# A four-helix minibinder against a LytTR-family response regulator

## The starting interface

The target was a two-component transcriptional regulator of the LytTR family from Sharpea; the sequence may be one domain of it. Every structure and every outcome below was computed, and nothing was measured.

Target sequence: MKIALLDDNIDYHHILNNMINDVLKSEDLTYTIDCFSDTESFMNKYDQYDVVFLDVELGAENGINIAKKITQSDIIFVSSHKNYVFHAFHVAPFSYILKQDETQARSEIKRYIAYYKHMHQTITIQNQDILLSHISYFSQYEHDRITHLHSKEIIEKGKTLKEISALLPQYFIQINRSEIINMYHVENVKKDIVLMDDGTQLYASRRREKFLMKAFIEMLENKL

The binder was a 93-residue helical minibinder.

Starting design: SKEEKKIRLGILRKLIEKFFKGKIDEEKLDKFIESLEELSDEEISKKLYDFLKETYGKEEADKFFDFMIKELSQSGDINSVLRRHKRIQVAIN

The starting design was modelled against the target mainly through its first and last helices. In helix 1, binder residues E4 and R8 met target H90, while I11, L12 and L15 lay against target F86 and F89. Helix 3 added D41, I44 and S45 near target N83, F86 and H87. Helix 4 supplied the longest stretch. It ran from F65 and D66 at target K82, through I69 and L72 among V85, F89, P93 and Y96, to S73 at S95 and R111, and on to K86 near V91 and A92.

## The middle of helix 4

The first step combined D66L/S73V. In the starting design, D66 formed a salt bridge with target K82, and S73 hydrogen-bonded to S95 while its backbone hydrogen-bonded to R111. The pair ranked far lower and was not carried forward. L66 still touched K82 but without the charge pairing, V73 kept only marginal contact, and the pose shifted. Probably the aliphatic side chains could not replace the lost polar interactions, though the two mutations cannot be separated.

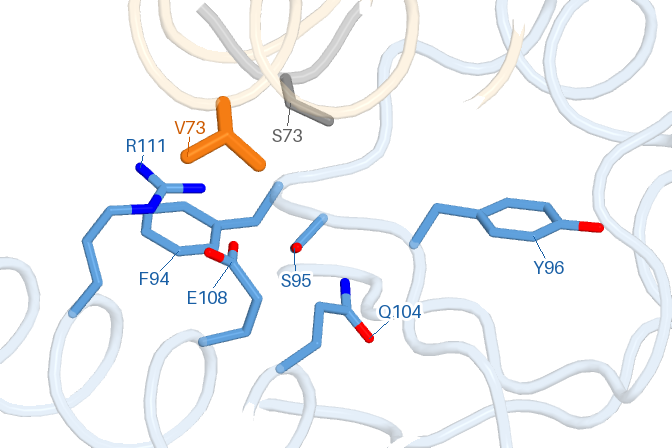
Close-up of S73V, with the old side chain in gray, the new one in orange and target residues, including S95, E108 and R111, in blue. Here and below, any dashes link polar atoms that lie close in one sampled model; the text goes by what most predictions agree on, which may be fewer bonds.

The next step, I69L/L72M/I88W/I92T, also lay along helix 4. I69 touched K82, V85, Y96 and L98, and L72 touched F89, P93 and Y96; I88 and I92 had little or no contact. The set ranked lower, so the starting design remained the best design so far. L69 lost K82, M72 exchanged Y96 for V85 and A88, and W88 reached M119. All these replacements could still make nonpolar contact except the more polar T92, so the contacts do not clearly explain the drop.

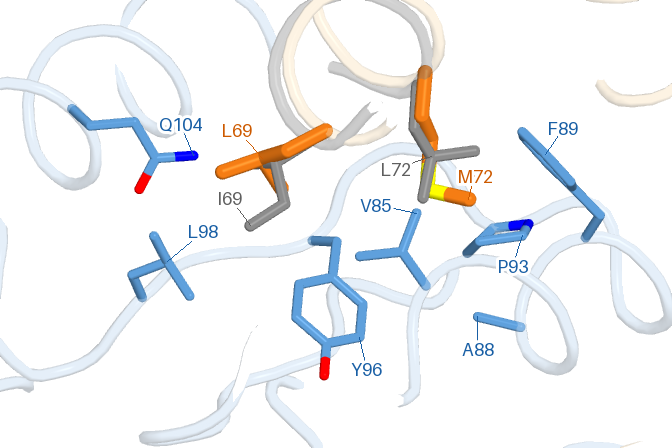
Close-up of L72M and I69L, with target residues including V85, F89, P93, Y96 and L98.

R8Q/S73N joined a helix 1 residue, which lay against F86, F89 and H90, to the serine at S95 and R111. This step ranked higher, and both mutations were carried forward. Q8 kept F86 and H90. N73 kept the hydrogen bond to S95 and the backbone one to R111, and its side chain added a hydrogen bond to the backbone of Y96 as well as contact with E108. The larger polar side chain at 73 is a plausible source of the gain, but R8Q may have shared in it.

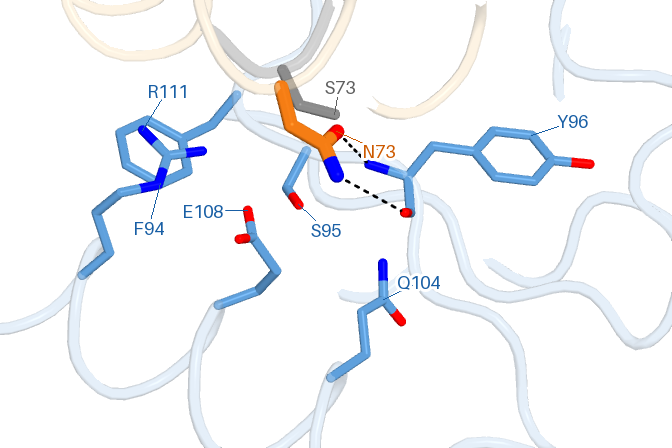
Close-up of S73N, with target residues including S95, Y96, E108 and R111.

L72Q/N73M then changed two neighbors: the leucine against F89, P93 and Y96, and the newly placed asparagine with its polar contacts. The outcome was a large fall in rank, and neither mutation was kept. Q72 touched only F89. M73 turned to V85, A88, F89, P93 and Y96, keeping the backbone hydrogen bond to R111 but losing the side-chain ones. The likely reason is mismatched polarity, with an amide placed among nonpolar groups and a nonpolar chain placed where polar partners had been.

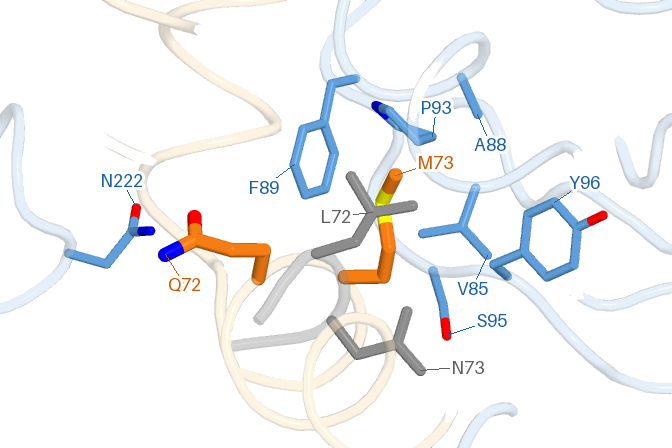
Close-up of N73M and L72Q, with target residues including F89, P93, S95 and Y96.

## The far end of helix 4

I78V/H85K/R87K/Q89N moved down the helix. H85 touched target H185, and R87 lay on T71 and Q72 with a side-chain hydrogen bond to the backbone of Q72; I78 and Q89 had no steady contact. The set ranked level and was predicted to be harmless, but it was not adopted. K85 and K87 made no steady contact, while V78 reached N222. The lost contacts at this end seem to have contributed little to predicted binding.

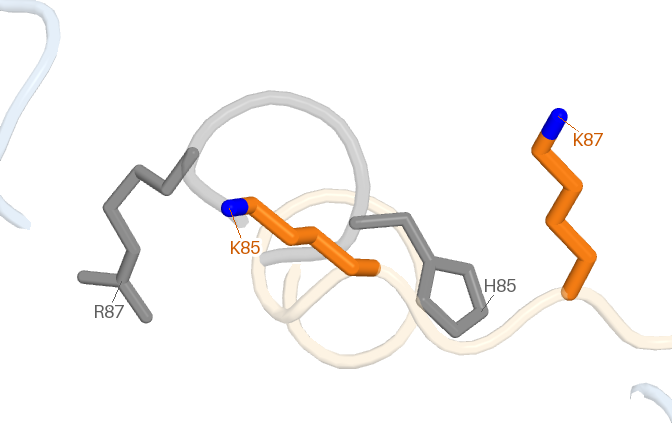
Close-up of R87K and H85K, the old binder laid onto the new pose, with no target residue close enough to be drawn.

In D66K/Q74P/I78M/R87K, the salt bridge from D66 to K82 and the R87 contacts with T71 and Q72 were at stake; Q74 and I78 had almost none. The step ranked far lower and was dropped. The binder took a different pose, in which K66 paired with target D101 instead and P74 touched F94. Reversing the charge at 66 would set like charges together at K82, which may have helped displace the binder, but four mutations came at once.

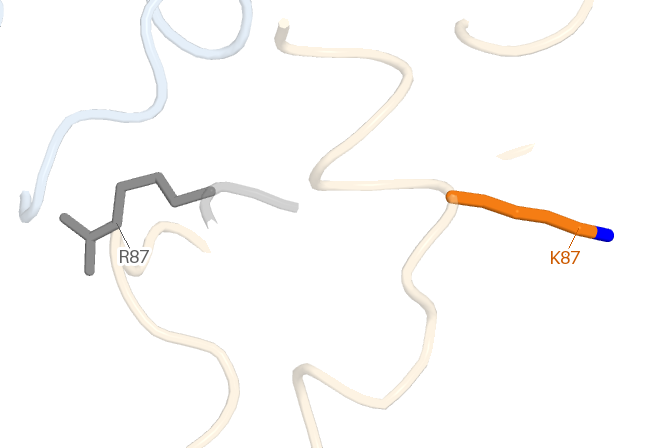
Close-up of R87K, the old binder laid onto the new pose, with no target residue close enough to be drawn.

Q74R/I88F began from a glutamine that only grazed L224 and an isoleucine resting on H134. It ranked about the same, a predicted harmless change that was not carried forward. R74 still only grazed the target, at E221 and L224, while F88 kept H134 and added H150. The aromatic ring found one more neighbor, apparently without a benefit to the rank.

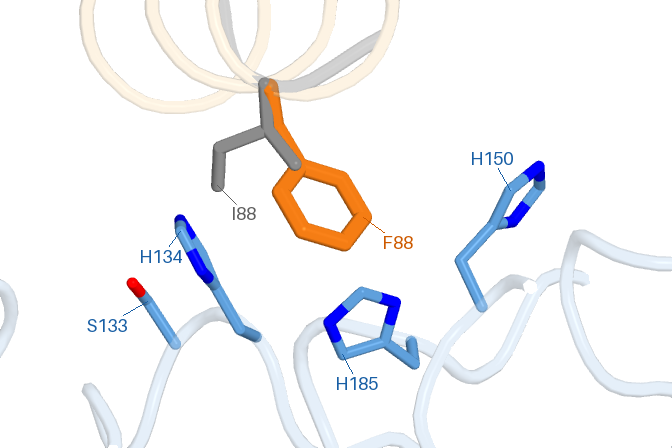
Close-up of I88F, with target residues S133, H134, H150 and H185.

N73T/N79H/V81I/I92V replaced four residues that all had contacts. N73 held S95, Y96, E108 and R111; N79 touched A92 and hydrogen-bonded to the backbone of P93; V81 lay on Y115, M119 and Y184; and I92 lay on H150. This set was predicted to be harmful, ranked lower and was set aside. T73 kept only its backbone hydrogen bond to R111, and the other three new residues had no steady contact in the shifted pose. Threonine lacks asparagine's amide, which may account for part of the loss.

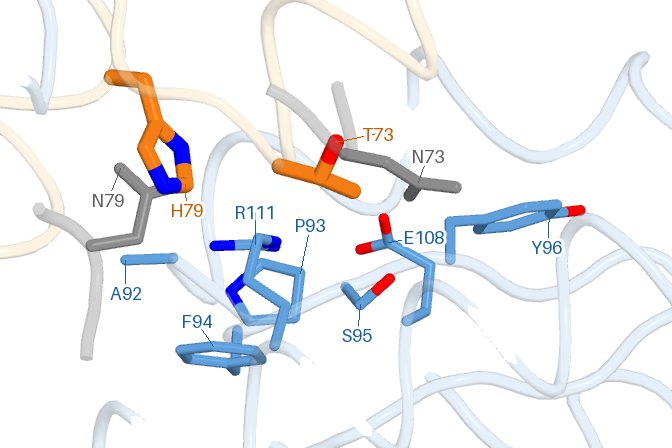
Close-up of N73T and N79H, with target residues including A92, S95, Y96, E108 and R111.

I44L/L82S/H85Y/R87E reached from helix 3 to the far end of helix 4. I44 touched F86 and H87, H85 touched H185, R87 held T71 and Q72, and L82 had no steady contact. The rank barely moved, and the best design so far stood. L44 kept both of its neighbors, but S82, Y85 and E87 made no steady contact, and N79 lost its hold on A92 and P93. Why these losses cost so little is not clear from the contacts.

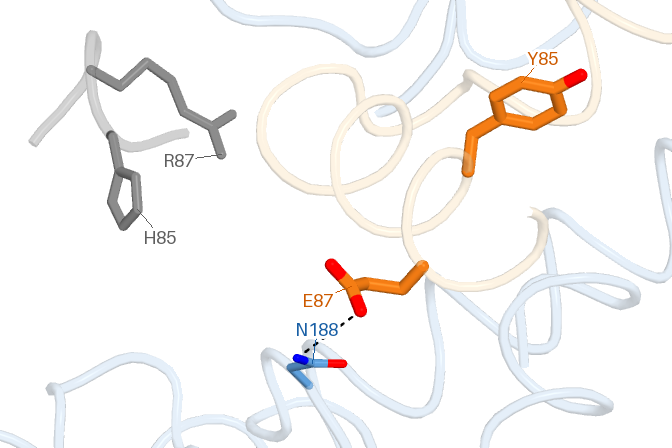
Close-up of H85Y and R87E, the old binder laid onto the new pose, with target residue N188.

## The K82–N83 edge

S45T/F65Y addressed the edge where helices 3 and 4 meet target K82 and N83. S45 hydrogen-bonded to H87 and to the backbone of N83, while F65 lay on K82 and N83. Together the mutations ranked higher and were carried forward. T45 kept the bond to H87 and packed against N83 and Y84, though it lost the one to the N83 backbone; Y65 kept the same neighbors. Threonine's extra methyl group may have helped, but no step isolated either mutation.

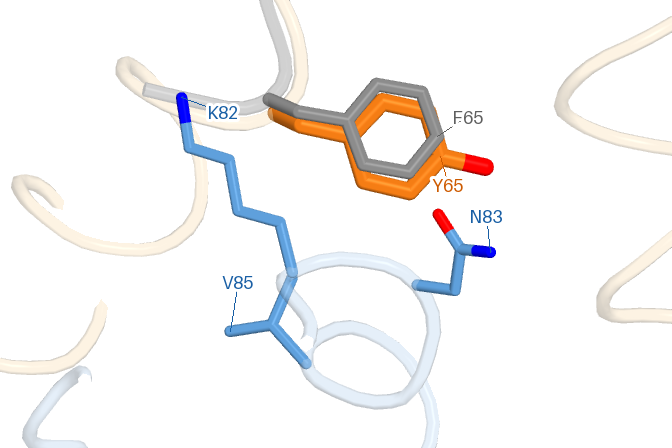
Close-up of F65Y, with target residues K82, N83 and V85.

D66Q/M68F followed on the same edge. D66 carried the salt bridge to K82, and M68 sat against V85, F86 and F89. The pair ranked lower and was not retained. Q66 still touched K82, and F68 kept all three of its neighbors, while L15, E71 and I44 lost contacts with F89 or H87. Loss of the negative charge opposite K82 is the simplest inference, although M68F could also have contributed.

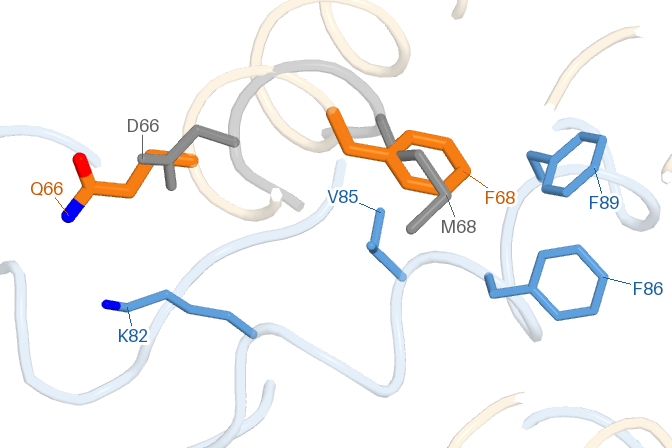
Close-up of M68F and D66Q, with target residues K82, V85, F86 and F89.

## Around F89 and S95

L15I/N73R paired a helix 1 leucine on F89 with the asparagine bound to S95, Y96 and R111. The outcome was a lower rank, and both mutations were left behind. I15 stayed on F89. R73 still hydrogen-bonded to the Y96 backbone and, through its own backbone, to R111, but it gave up S95 for Q104 and E108. Bringing a second positive charge near R111 may have been unfavorable.

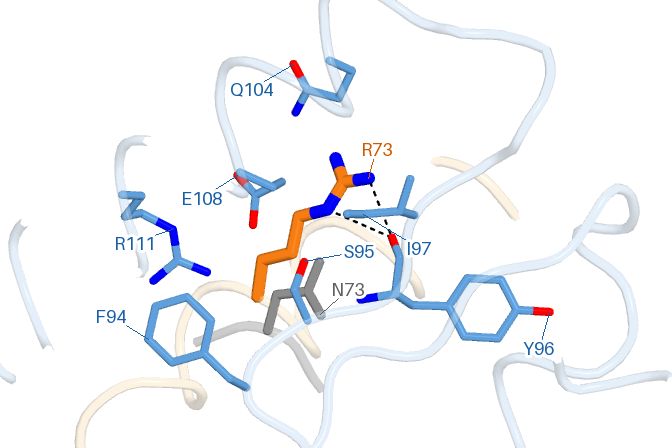
Close-up of N73R, with target residues including S95, Y96, Q104, E108 and R111.

With Q8R/H85M, arginine returned to position 8, where glutamine lay against H90, and H85, which only grazed H150, became methionine. The step was predicted to be harmless, ranking level, and the best design so far was unchanged. R8 kept H90 and gained a hydrogen bond to H87, while M85 settled on Y184 and H185. These added contacts brought no visible gain, and the model gives no clear reason.

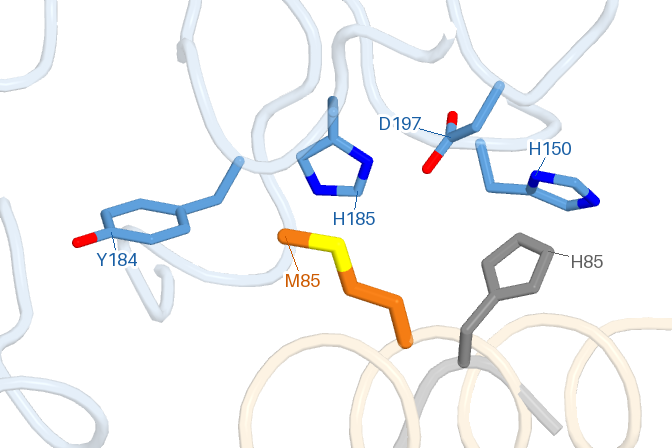
Close-up of H85M, with target residues H150, Y184, H185 and D197.

Y65W/L72N altered the tyrosine on K82 and N83 and the leucine among F89, P93 and Y96. It ranked lower and was not carried forward. W65 held the same two neighbors, but N72 made only marginal contact with the surface leucine had covered, and the pose shifted. A polar amide probably suits those nonpolar groups poorly, though the tryptophan cannot be excluded as a contributor.

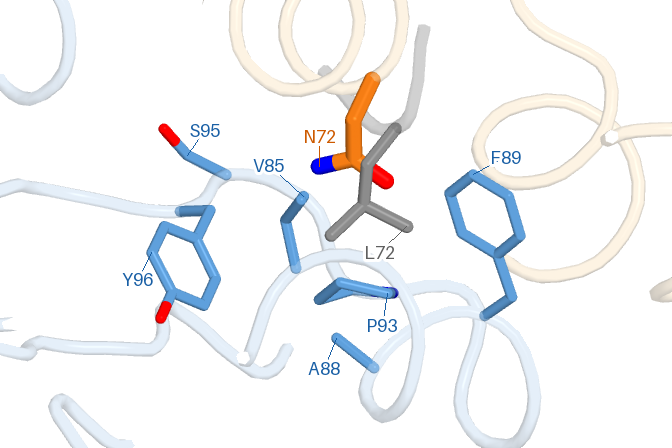
Close-up of L72N, with target residues including V85, F89, P93 and Y96.

## From F94 to Y115

E71Q/D77P/S80T/A91Y spanned the second half of helix 4. E71 lay on F89; D77 touched F94 and Y115 and formed a salt bridge with R111; S80 touched Y115; A91 had no steady contact. The set ranked higher, and all four mutations were carried forward. Q71 stayed on F89. P77 lost the salt bridge but kept F94 and gained N222, while T80 added D74 and a side-chain hydrogen bond to the backbone of F94. Those new T80 contacts may have helped, but the credit cannot be divided; Y91 touched nothing steadily.

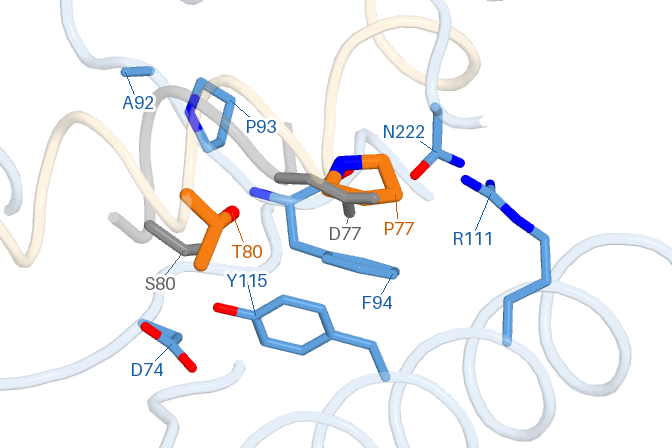
Close-up of D77P and S80T, with target residues including D74, F94, R111, Y115 and N222.

L72I/H85E acted on the leucine, now against A88, F89, P93 and Y96, and on H85, which touched Y184 and H185 and hydrogen-bonded to D197 and the backbone of Y184. The pair ranked about the same and was not adopted. I72 kept F89 and gained S95, while E85 only grazed H185. Isoleucine's nonpolar character probably preserved enough of the contact at 72.

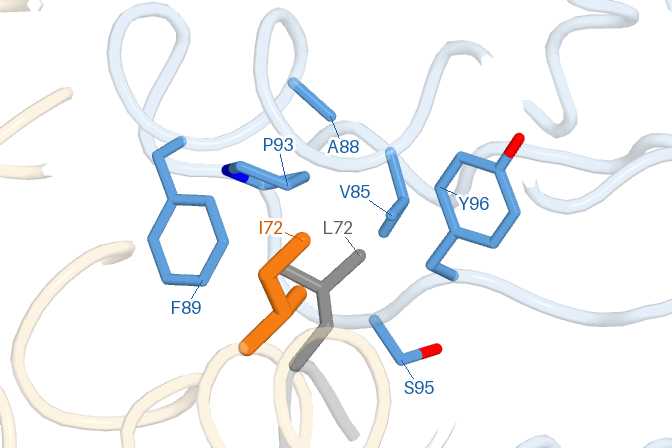
Close-up of L72I, with target residues including A88, F89, P93, S95 and Y96.

The overall best was therefore the design carrying R8Q/S45T/F65Y/E71Q/S73N/D77P/S80T/A91Y, which ranked far higher than the starting design.

Final design: SKEEKKIQLGILRKLIEKFFKGKIDEEKLDKFIESLEELSDEEITKKLYDFLKETYGKEEADKFYDFMIKQLNQSGPINTVLRRHKRIQVYIN

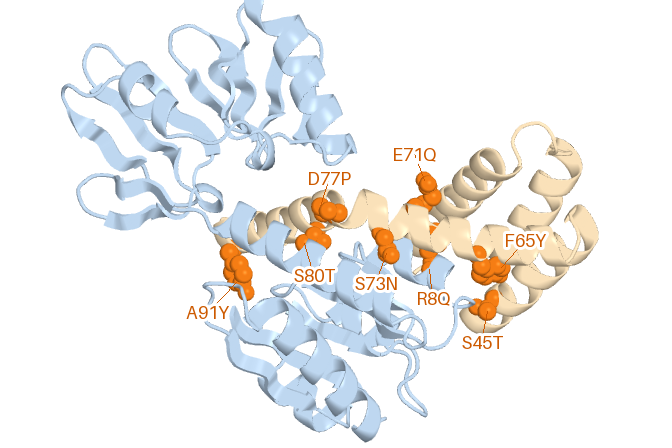
The whole final complex, with the target in pale blue, the binder in pale orange and the side chains that differ from the start as orange spheres.

## What this target wants from a binder

The predictions favor a nonpolar ridge facing target F86, F89, P93 and Y96, built from I11, L12 and L15 in helix 1 and M68, I69 and L72 in helix 4. Position 72 was the best tested: leucine or isoleucine served, whereas steps with glutamine or asparagine ranked lower. Methionine also appeared in a lower-ranked step, but with other mutations.

Beside that ridge, position 73 favored a compact polar side chain able to reach S95 and the Y96 backbone. Asparagine was in a step that ranked higher; valine, methionine, threonine and arginine were all in steps that ranked lower. At position 66, a negative charge opposite K82 looks worth keeping, since leucine, lysine and glutamine each came with a loss, though never alone.

T45 and Y65 suited the N83 edge as a pair, and P77 and T80 belonged to a favorable set near F94 and Y115; their separate effects remain unknown. Position 8 accepted glutamine or arginine, and position 85 tolerated every replacement tried, so contacts there appear less decisive. The main things to avoid are polar side chains at 72, loss of the polar side chain at 73 and loss of the negative charge at 66.